Designing a minibinder against Helicobacter holo-[acyl-carrier-protein] synthase

The target, Helicobacter holo-[acyl-carrier-protein] synthase: MNLEIGTDIIATSRIKNAIAKFGLGFLERFLLPSEMLLAYKNKEKLLLYNKDFKILSHKFISTKTHFFTQESLDLYTTQMQDIFNDLQANFTIESYKIDTIAGFWAIKEACSKALGVGIGKELGFHDMCIYKDIYGKPHLALHENKYNNFRMQKIAISMSHDCLNAIAVCVITFNEA

The starting minibinder, 69 residues long: MPIKYIRQGVQNRIDAVVKENGYLSESDAVALQKEFKDDLKFMRHSEEEIPENLAIGEEMSKEQIRSQQ

A model of the two together, with the target as the first chain:
């Protein structure tokens, strides 16, 4: 069994400042549409758009094998288009859980370290999708185009945050060649 | 990230400094350039797509120095 670990820590102020400067552009730079909704504060509003929001947040993910397809992500985005249009038109930093966003950043950095490549050509921000199960536990899946490149078998993530920092740990087991 | 978000972020920071100080000093322009270059590196954004107004901030600083002579 091949096993690797990655860790990361990020100041929440670094994330807050980037959002203040670049707004929606920063969020879209590293978050997928589903992840933006996971970090959105007003869950009641999301449920009004779709009562099955929580299930849909990971429905496009193959939870058995921890990957997602571009087609299924596009279908998810289309199903939730009205809420995304509203969020884009009425963007404000106050609508988002900054600590959660910082945690998502730390998770993606930790995962890239566990995969041994860092975030770049081999693994971009949008090649990783954080989703939550029905118990609220976070998980990570890779884009189909990158999943087989790393021979990833299983992935476990954890995050924690306070008002100053977010930390994450990612543990990955790999399939034998 | 689309360059429009970078351009708007830079402009907002330039406008805030000018509103507070009346002008953009050379040290302000250098600090803003460093600040945004660090942000772009942090986000893994290609530096090949740097908006003009980051360079304009540098140009304004050079003009201010000449006018003060």
């Amino acid at each position: 069994m091949n096993l690797e670990i990655g860790t990361d820590i990020i100041a929440t102020s670094r994330i807050k400042n980037a959002i203040a400067k670049f707004g929606l552009g920063f969020l879209e730079r590293f978050l997928l549409p589903s992840e933006m909704l996971l970090a959105y504060k007003n869950k009641e509003k999301l449920l009004l758009y779709n009562k099955d929001f929580k299930i849909l947040s990971h429905k496009f993910i193959s939870t058995k094998t921890h990957f997602f397809t571009q087609e299924s992500l596009d279908l998810y985005t289309t199903q939730m288009q009205d809420i995304f249009n509203d969020l884009q038109a009425n963007f404000t930093i106050e609508s988002y859980k900054i600590d959660t966003i910082a945690g998502f950043w730390a998770i993606k950095e930790a995962c890239s370290k566990a995969l041994g490549v860092g975030i770049g050509k081999e693994l971009g921000f949008h090649d990783m999708c954080i989703y939550k199960d029905i118990y609220g536990k976070p998980h990570l899946a890779l884009h189909e185009n990158k999943y087989n490149n790393f021979r990833m078998q299983k992935i476990a993530i954890s995050m924690s945050h306070d008002c100053l920092n977010a930390i994450a740990v990612c543990v990955i087991t790999f399939n034998e060649a | 990230m689309p360059i429009k978000y970078i351009r708007q972020g830079v402009q907002n920071r330039i406008d805030a400094v000018v509103k507070e100080n009346g002008y953009l000093s050379e040290s302000d322009a250098v600090a803003l350039q460093k600040e945004f270059k660090d942000d772009l590196k942090f986000m893994r954004h290609s530096e090949e797509e740097i908006p003009e107004n980051l360079a304009i901030g540098e140009e304004m600083s050079k003009e201010q120095i000449r006018s003060q002579q």

The target site is mostly helical, with hydrophobic residues such as F22, L24, F26 and W105 among the charged R14, K21, R29 and E109. The binder meets it with its first two helices and adjoining loops. All structures and binding effects here are computed, and none has been tested experimentally. Each variant is built on and compared with the parent sequence, the best design so far. Substitutions are always in the binder.

Problem: Binder M1 rests against target F22, G25 and R29. M43, in helix 2, touches target F22 and F26 and makes a backbone hydrogen bond with R29. What does M1R/M43Y do?

Solution: It underperforms badly in silico, with no reliable placement on the target. Arginine may be repelled by R29, or tyrosine may fit poorly where flexible methionine lay.

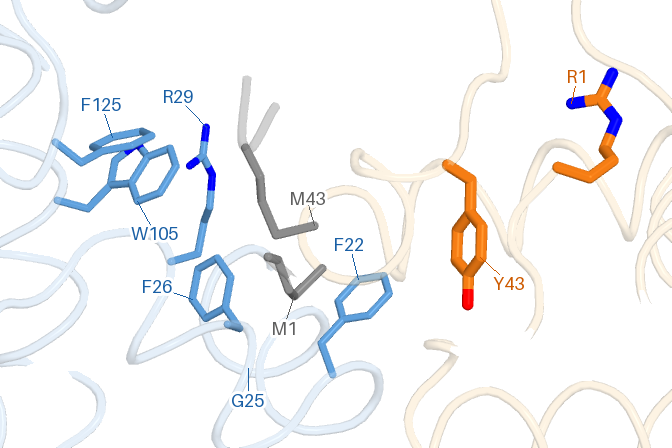
M1R/M43Y laid onto the parent's pose near target F22, G25, F26 and R29, with old side chains gray, new ones orange and target residues blue. Dashes in these pictures mark polar contacts in a single prediction; the discussion ignores those that don't recur across predictions.

Problem: Binder F42 nestles among target I10, R14, F26 and W105. How does M1I/F42M fare, changing it along with the N-terminal methionine?

Solution: The modelled interaction gets much weaker, and the pose becomes uncertain. Methionine probably cannot replace a flat ring among these aromatics, though M1I may share the blame.

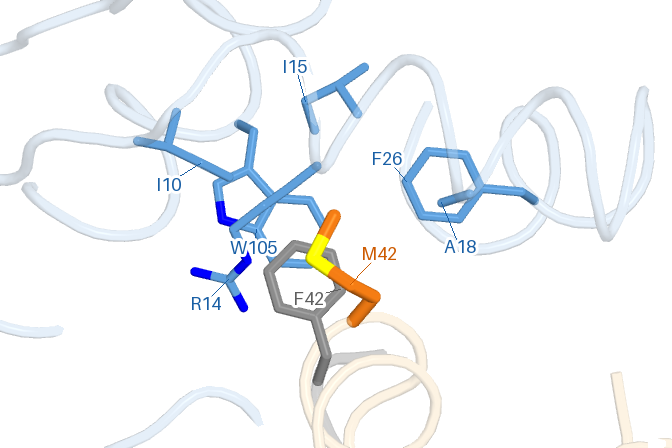
F42M beside target I10, R14, F26 and W105.

Problem: In helix 2, F36 leans on target F22, while D38 only grazes target R14. What follows from F36I/D38E?

Solution: This variant is expected to be a much stronger binder and becomes the parent sequence. Both positions keep similar contacts. Elsewhere, binder N12 gains a hydrogen bond to the target K21 backbone and R13 settles against K21, while M1 leaves R29. A subtle repositioning may be responsible, but neither substitution can be credited alone.

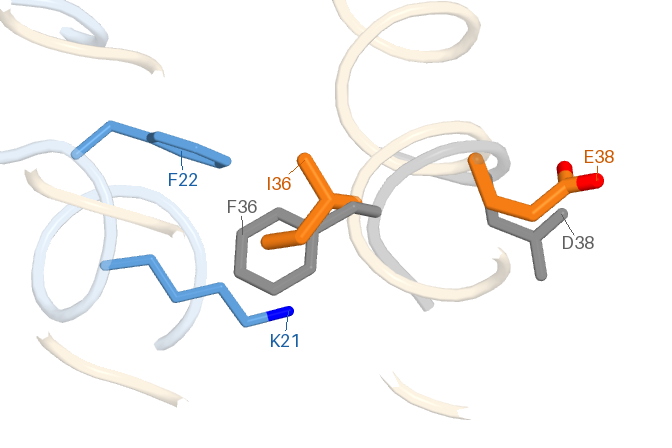
F36I/D38E with target K21 and F22.

Problem: Binder R13 lies against target K21 despite their like charges. D39 forms salt bridges with target R14 and K21 and touches F22. What about R13L/D39E?

Solution: The pair is predicted to destabilize the complex severely, leaving no dependable pose. Removing a repulsion should be harmless, so suspicion falls on glutamate, whose extra length may misplace the charge.

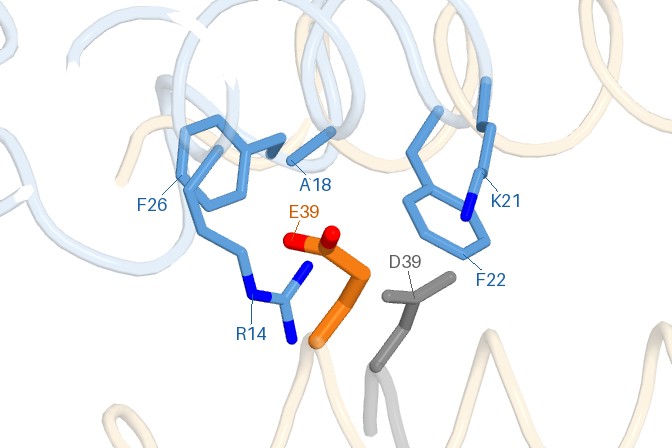
D39E overlaid on the parent's pose near target R14, K21 and F22.

Problem: Y5, in helix 1, covers target L24 and G25, and binder E35 pairs with target K21. How does Y5E/E35R compare?

Solution: It is expected to bind far more weakly, and its placement is unresolved. Plausibly, an acid suits the nonpolar patch poorly, while arginine turns attraction to K21 into repulsion.

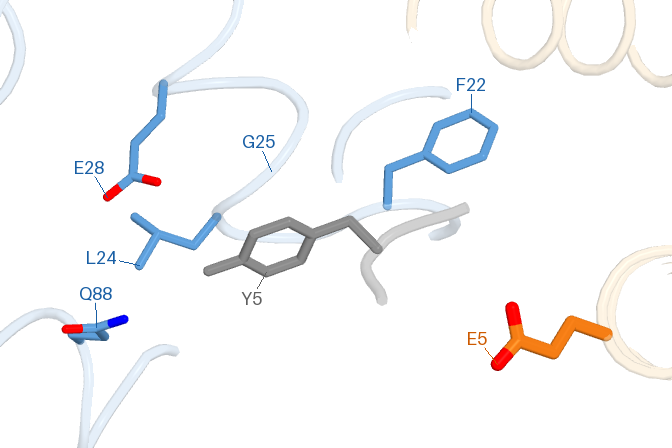
Y5E overlaid on the parent's pose near target L24, G25 and E28.

Problem: Binder Q8 brushes target K21, F22 and G23, and H45, in the loop after helix 2, rests on target R29. What does Q8N/H45Y change?

Solution: The modelled interaction is about as strong as before, so the parent stays. Y45 still lies on R29, suggesting that another ring serves there. N8 brushes only K21, and the binder loses N12's hydrogen bond and I36's packing.

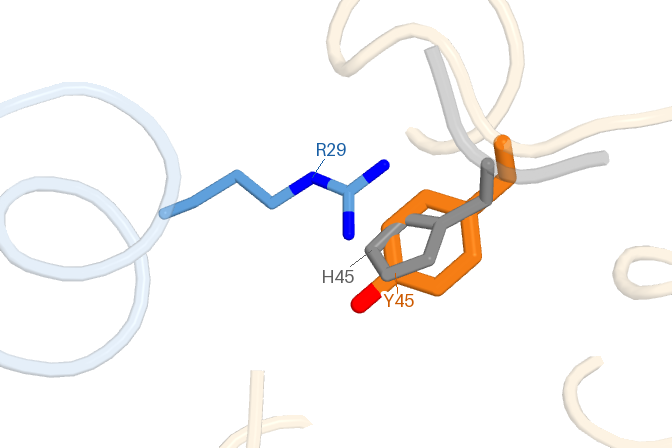
H45Y beside target R29.

Problem: Binder I6 has only a glancing contact with target F22. What happens in Y5M/I6V/D39V, which also replaces the tyrosine on target L24 and the aspartate between target R14 and K21?

Solution: It falls far behind in silico and finds no settled pose. Valine cannot form D39's salt bridges, a likely cost, although the other substitutions could matter too.

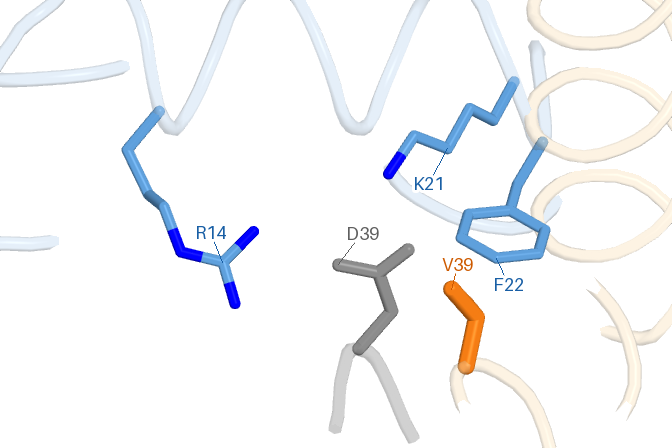
D39V overlaid on the parent's pose near target R14, K21 and F22.

Problem: I6V/H45E shortens the side chain near target F22 and swaps the ring on target R29 for an acid. What is the effect?

Solution: Predicted binding is much weaker, with no trustworthy pose. Opposite charges might have attracted, so the contacts offer no clear explanation. R29 may prefer a ring, or I6 may support the binder's fold.

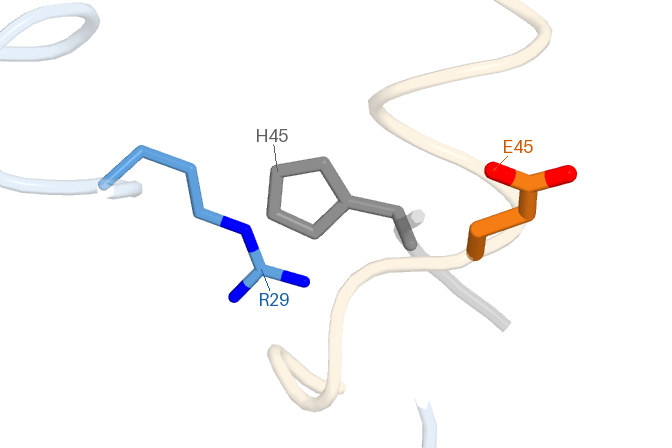
H45E overlaid on the parent's pose beside target R29.

Problem: K4, in helix 1, has no lasting contact with the target, whereas E35 is paired with target K21. How does K4P/E35I perform?

Solution: It underperforms by a wide margin in silico, without a reliable pose. Isoleucine cannot keep the salt bridge, and proline may disturb the helix.

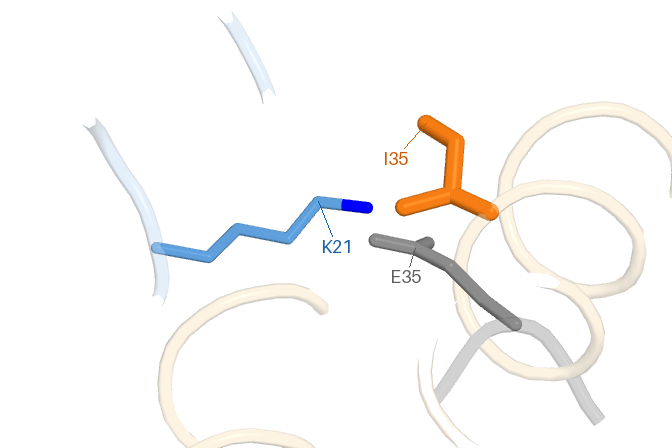
E35I overlaid on the parent's pose beside target K21.

Problem: K4A/E38A trims that same lysine and the glutamate that skims target R14. What results?

Solution: The modelled interaction weakens greatly, and the binder adopts a different pose in which neither alanine steadily touches the target. The old contacts hardly explain this, though these charges might help orient the binder.

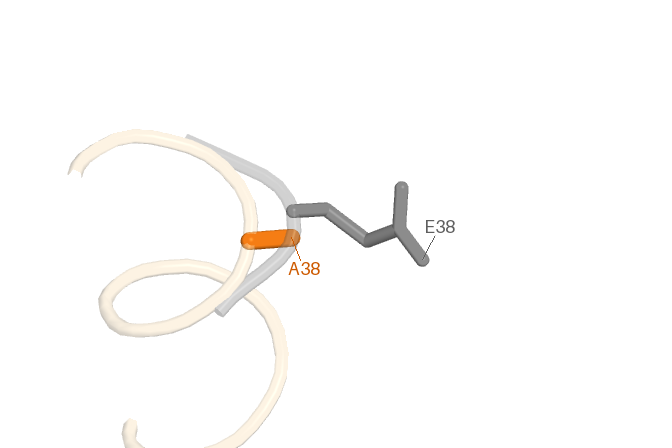
E38A, with no target residue near enough to be drawn.

Problem: I6T/R13P alters two helix 1 residues, one at the edge of target F22 and one against target K21. How does the complex respond?

Solution: A large destabilization is predicted. T6 and P13 keep those contacts, but binder M1 loses target F22 and G25, and Y5 loses L24. Proline may distort the helix, and polar threonine may support it less well.

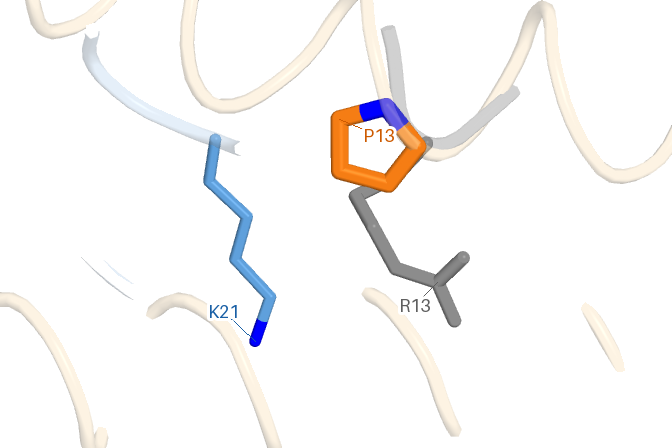
R13P beside target K21.

Problem: Q8L/H45F puts hydrophobic side chains at the position skirting target K21, F22 and G23 and at the one on target R29. Where does it land?

Solution: It outperforms the parent in silico and is carried forward. L8 and F45 keep the same neighbors, while binder I36 loosens from F22. Nonpolar surfaces may bury more easily here than the polar ones of Q8N/H45Y, but the two contributions are not separated.

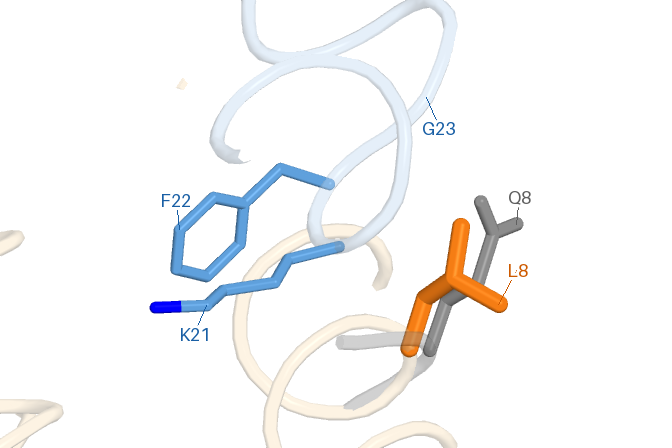
Q8L near target K21, F22 and G23.

Problem: In helix 2, E35 pairs with target K21, while I36 and E38 lightly touch target F22 and R14, respectively. What comes of shortening them all with E35D/I36A/E38D?

Solution: The variant is expected to be a far weaker binder, with an uncertain pose. Charge is conserved, so lost reach or lost hydrophobic bulk is the likelier cause.

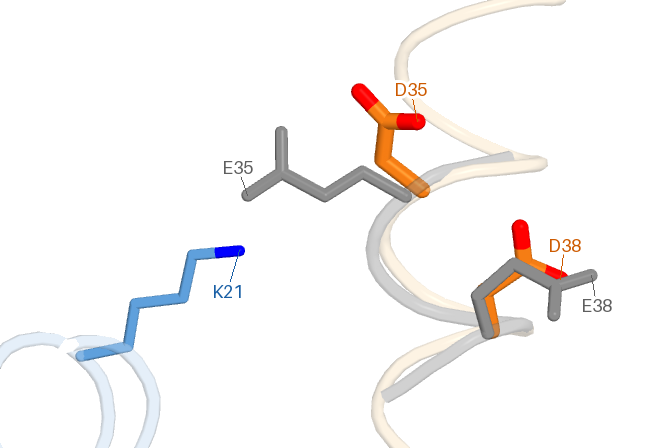
E35D and E38D near target K21.

Problem: Loop residue R44 forms a salt bridge with target E109, makes a backbone hydrogen bond with R29 and touches I119 and F125. What does R13M/I36F/R44K do, also changing the residues beside target K21 and F22?

Solution: It is predicted to stabilize the complex and becomes the parent. K44 retains arginine's contacts, M13 lies on K21 without a like charge, and the restored F36 packs against F22. Relieved repulsion and fuller packing could both contribute.

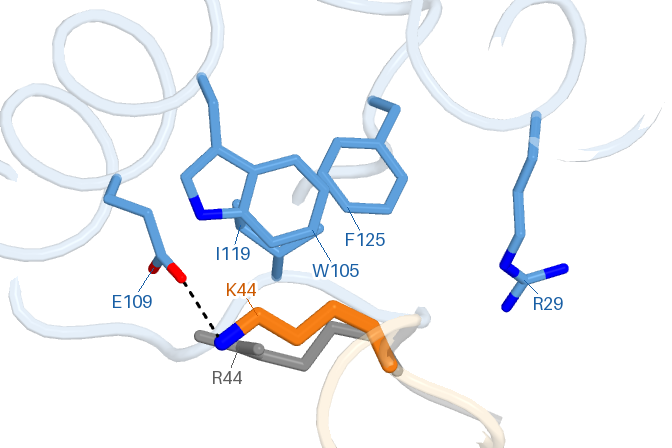
R44K among target R29, E109, I119 and F125.

Problem: Binder N12 hydrogen-bonds to the backbone of target A20 and K21, and K44 pairs with target E109. How does N12M/K44W fare?

Solution: The modelled interaction gets far weaker, and no convincing pose emerges. Methionine lacks asparagine's amide and tryptophan lacks lysine's charge, so either polar anchor could be the decisive loss.

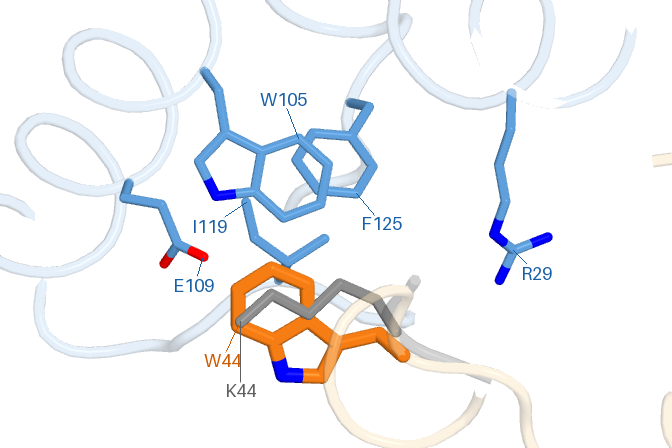
K44W among target R29, W105, E109 and F125.

Problem: Y5 sits over target L24 and G25, and M43 against target F22 and F26. What is the outcome of Y5R/M43W?

Solution: It underperforms heavily in silico. R5 adds a salt bridge to target E28 and W43 reaches target A18, yet binder G9 and N12 lose backbone hydrogen bonds with K21 and A20, respectively, and D39 slips off F22. The bulky tryptophan may push the binder out of register, though R5 could also shift it.

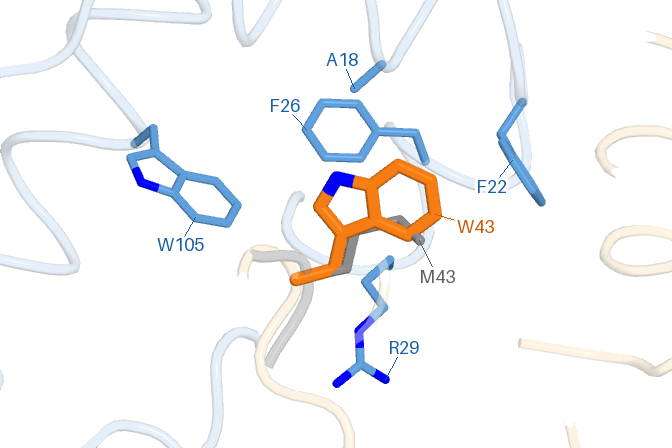
M43W among target A18, F22, F26 and R29.

The best design is the parent produced by R13M/I36F/R44K. It differs from the start by Q8L/R13M/D38E/R44K/H45F and is expected to bind much more strongly, through a confidently modelled interface.

Its sequence is: MPIKYIRLGVQNMIDAVVKENGYLSESDAVALQKEFKEDLKFMKFSEEEIPENLAIGEEMSKEQIRSQQ

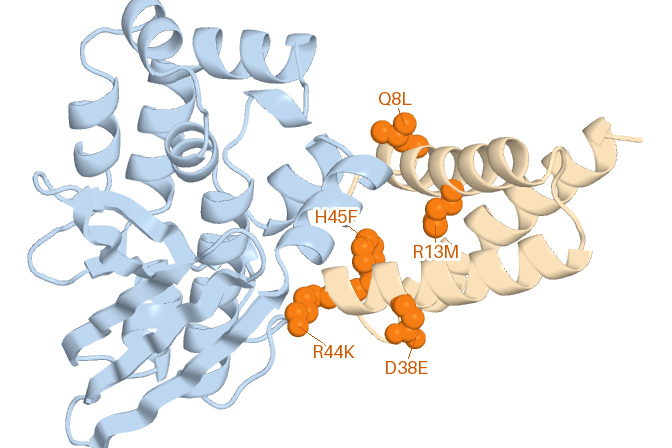
The final complex, with the target pale blue, the binder pale orange and side chains that differ from the start shown as orange spheres.

The predictions favor a hydrophobic center: binder F42 against target I10, I15, F26 and W105, flexible M43 against F22 and F26, and F36 or isoleucine beside F22. M1 and Y5 cover the patch around target G25. Around this center, target K21 takes binder acids E35 and D39, nonpolar M13, and backbone hydrogen bonds from G9 and N12. Target E109 takes lysine or arginine at binder position 44, and R29 a ring at 45. The best design also carries L8 and E38.

Since substitutions always came in groups, the cautions are inferences. The predictions argue against removing or resizing the acids facing K21, losing the ring at 42 or the charge at 44, placing large aromatics at 43, replacing M1, Y5, I6 or N12, and putting proline in helix 1.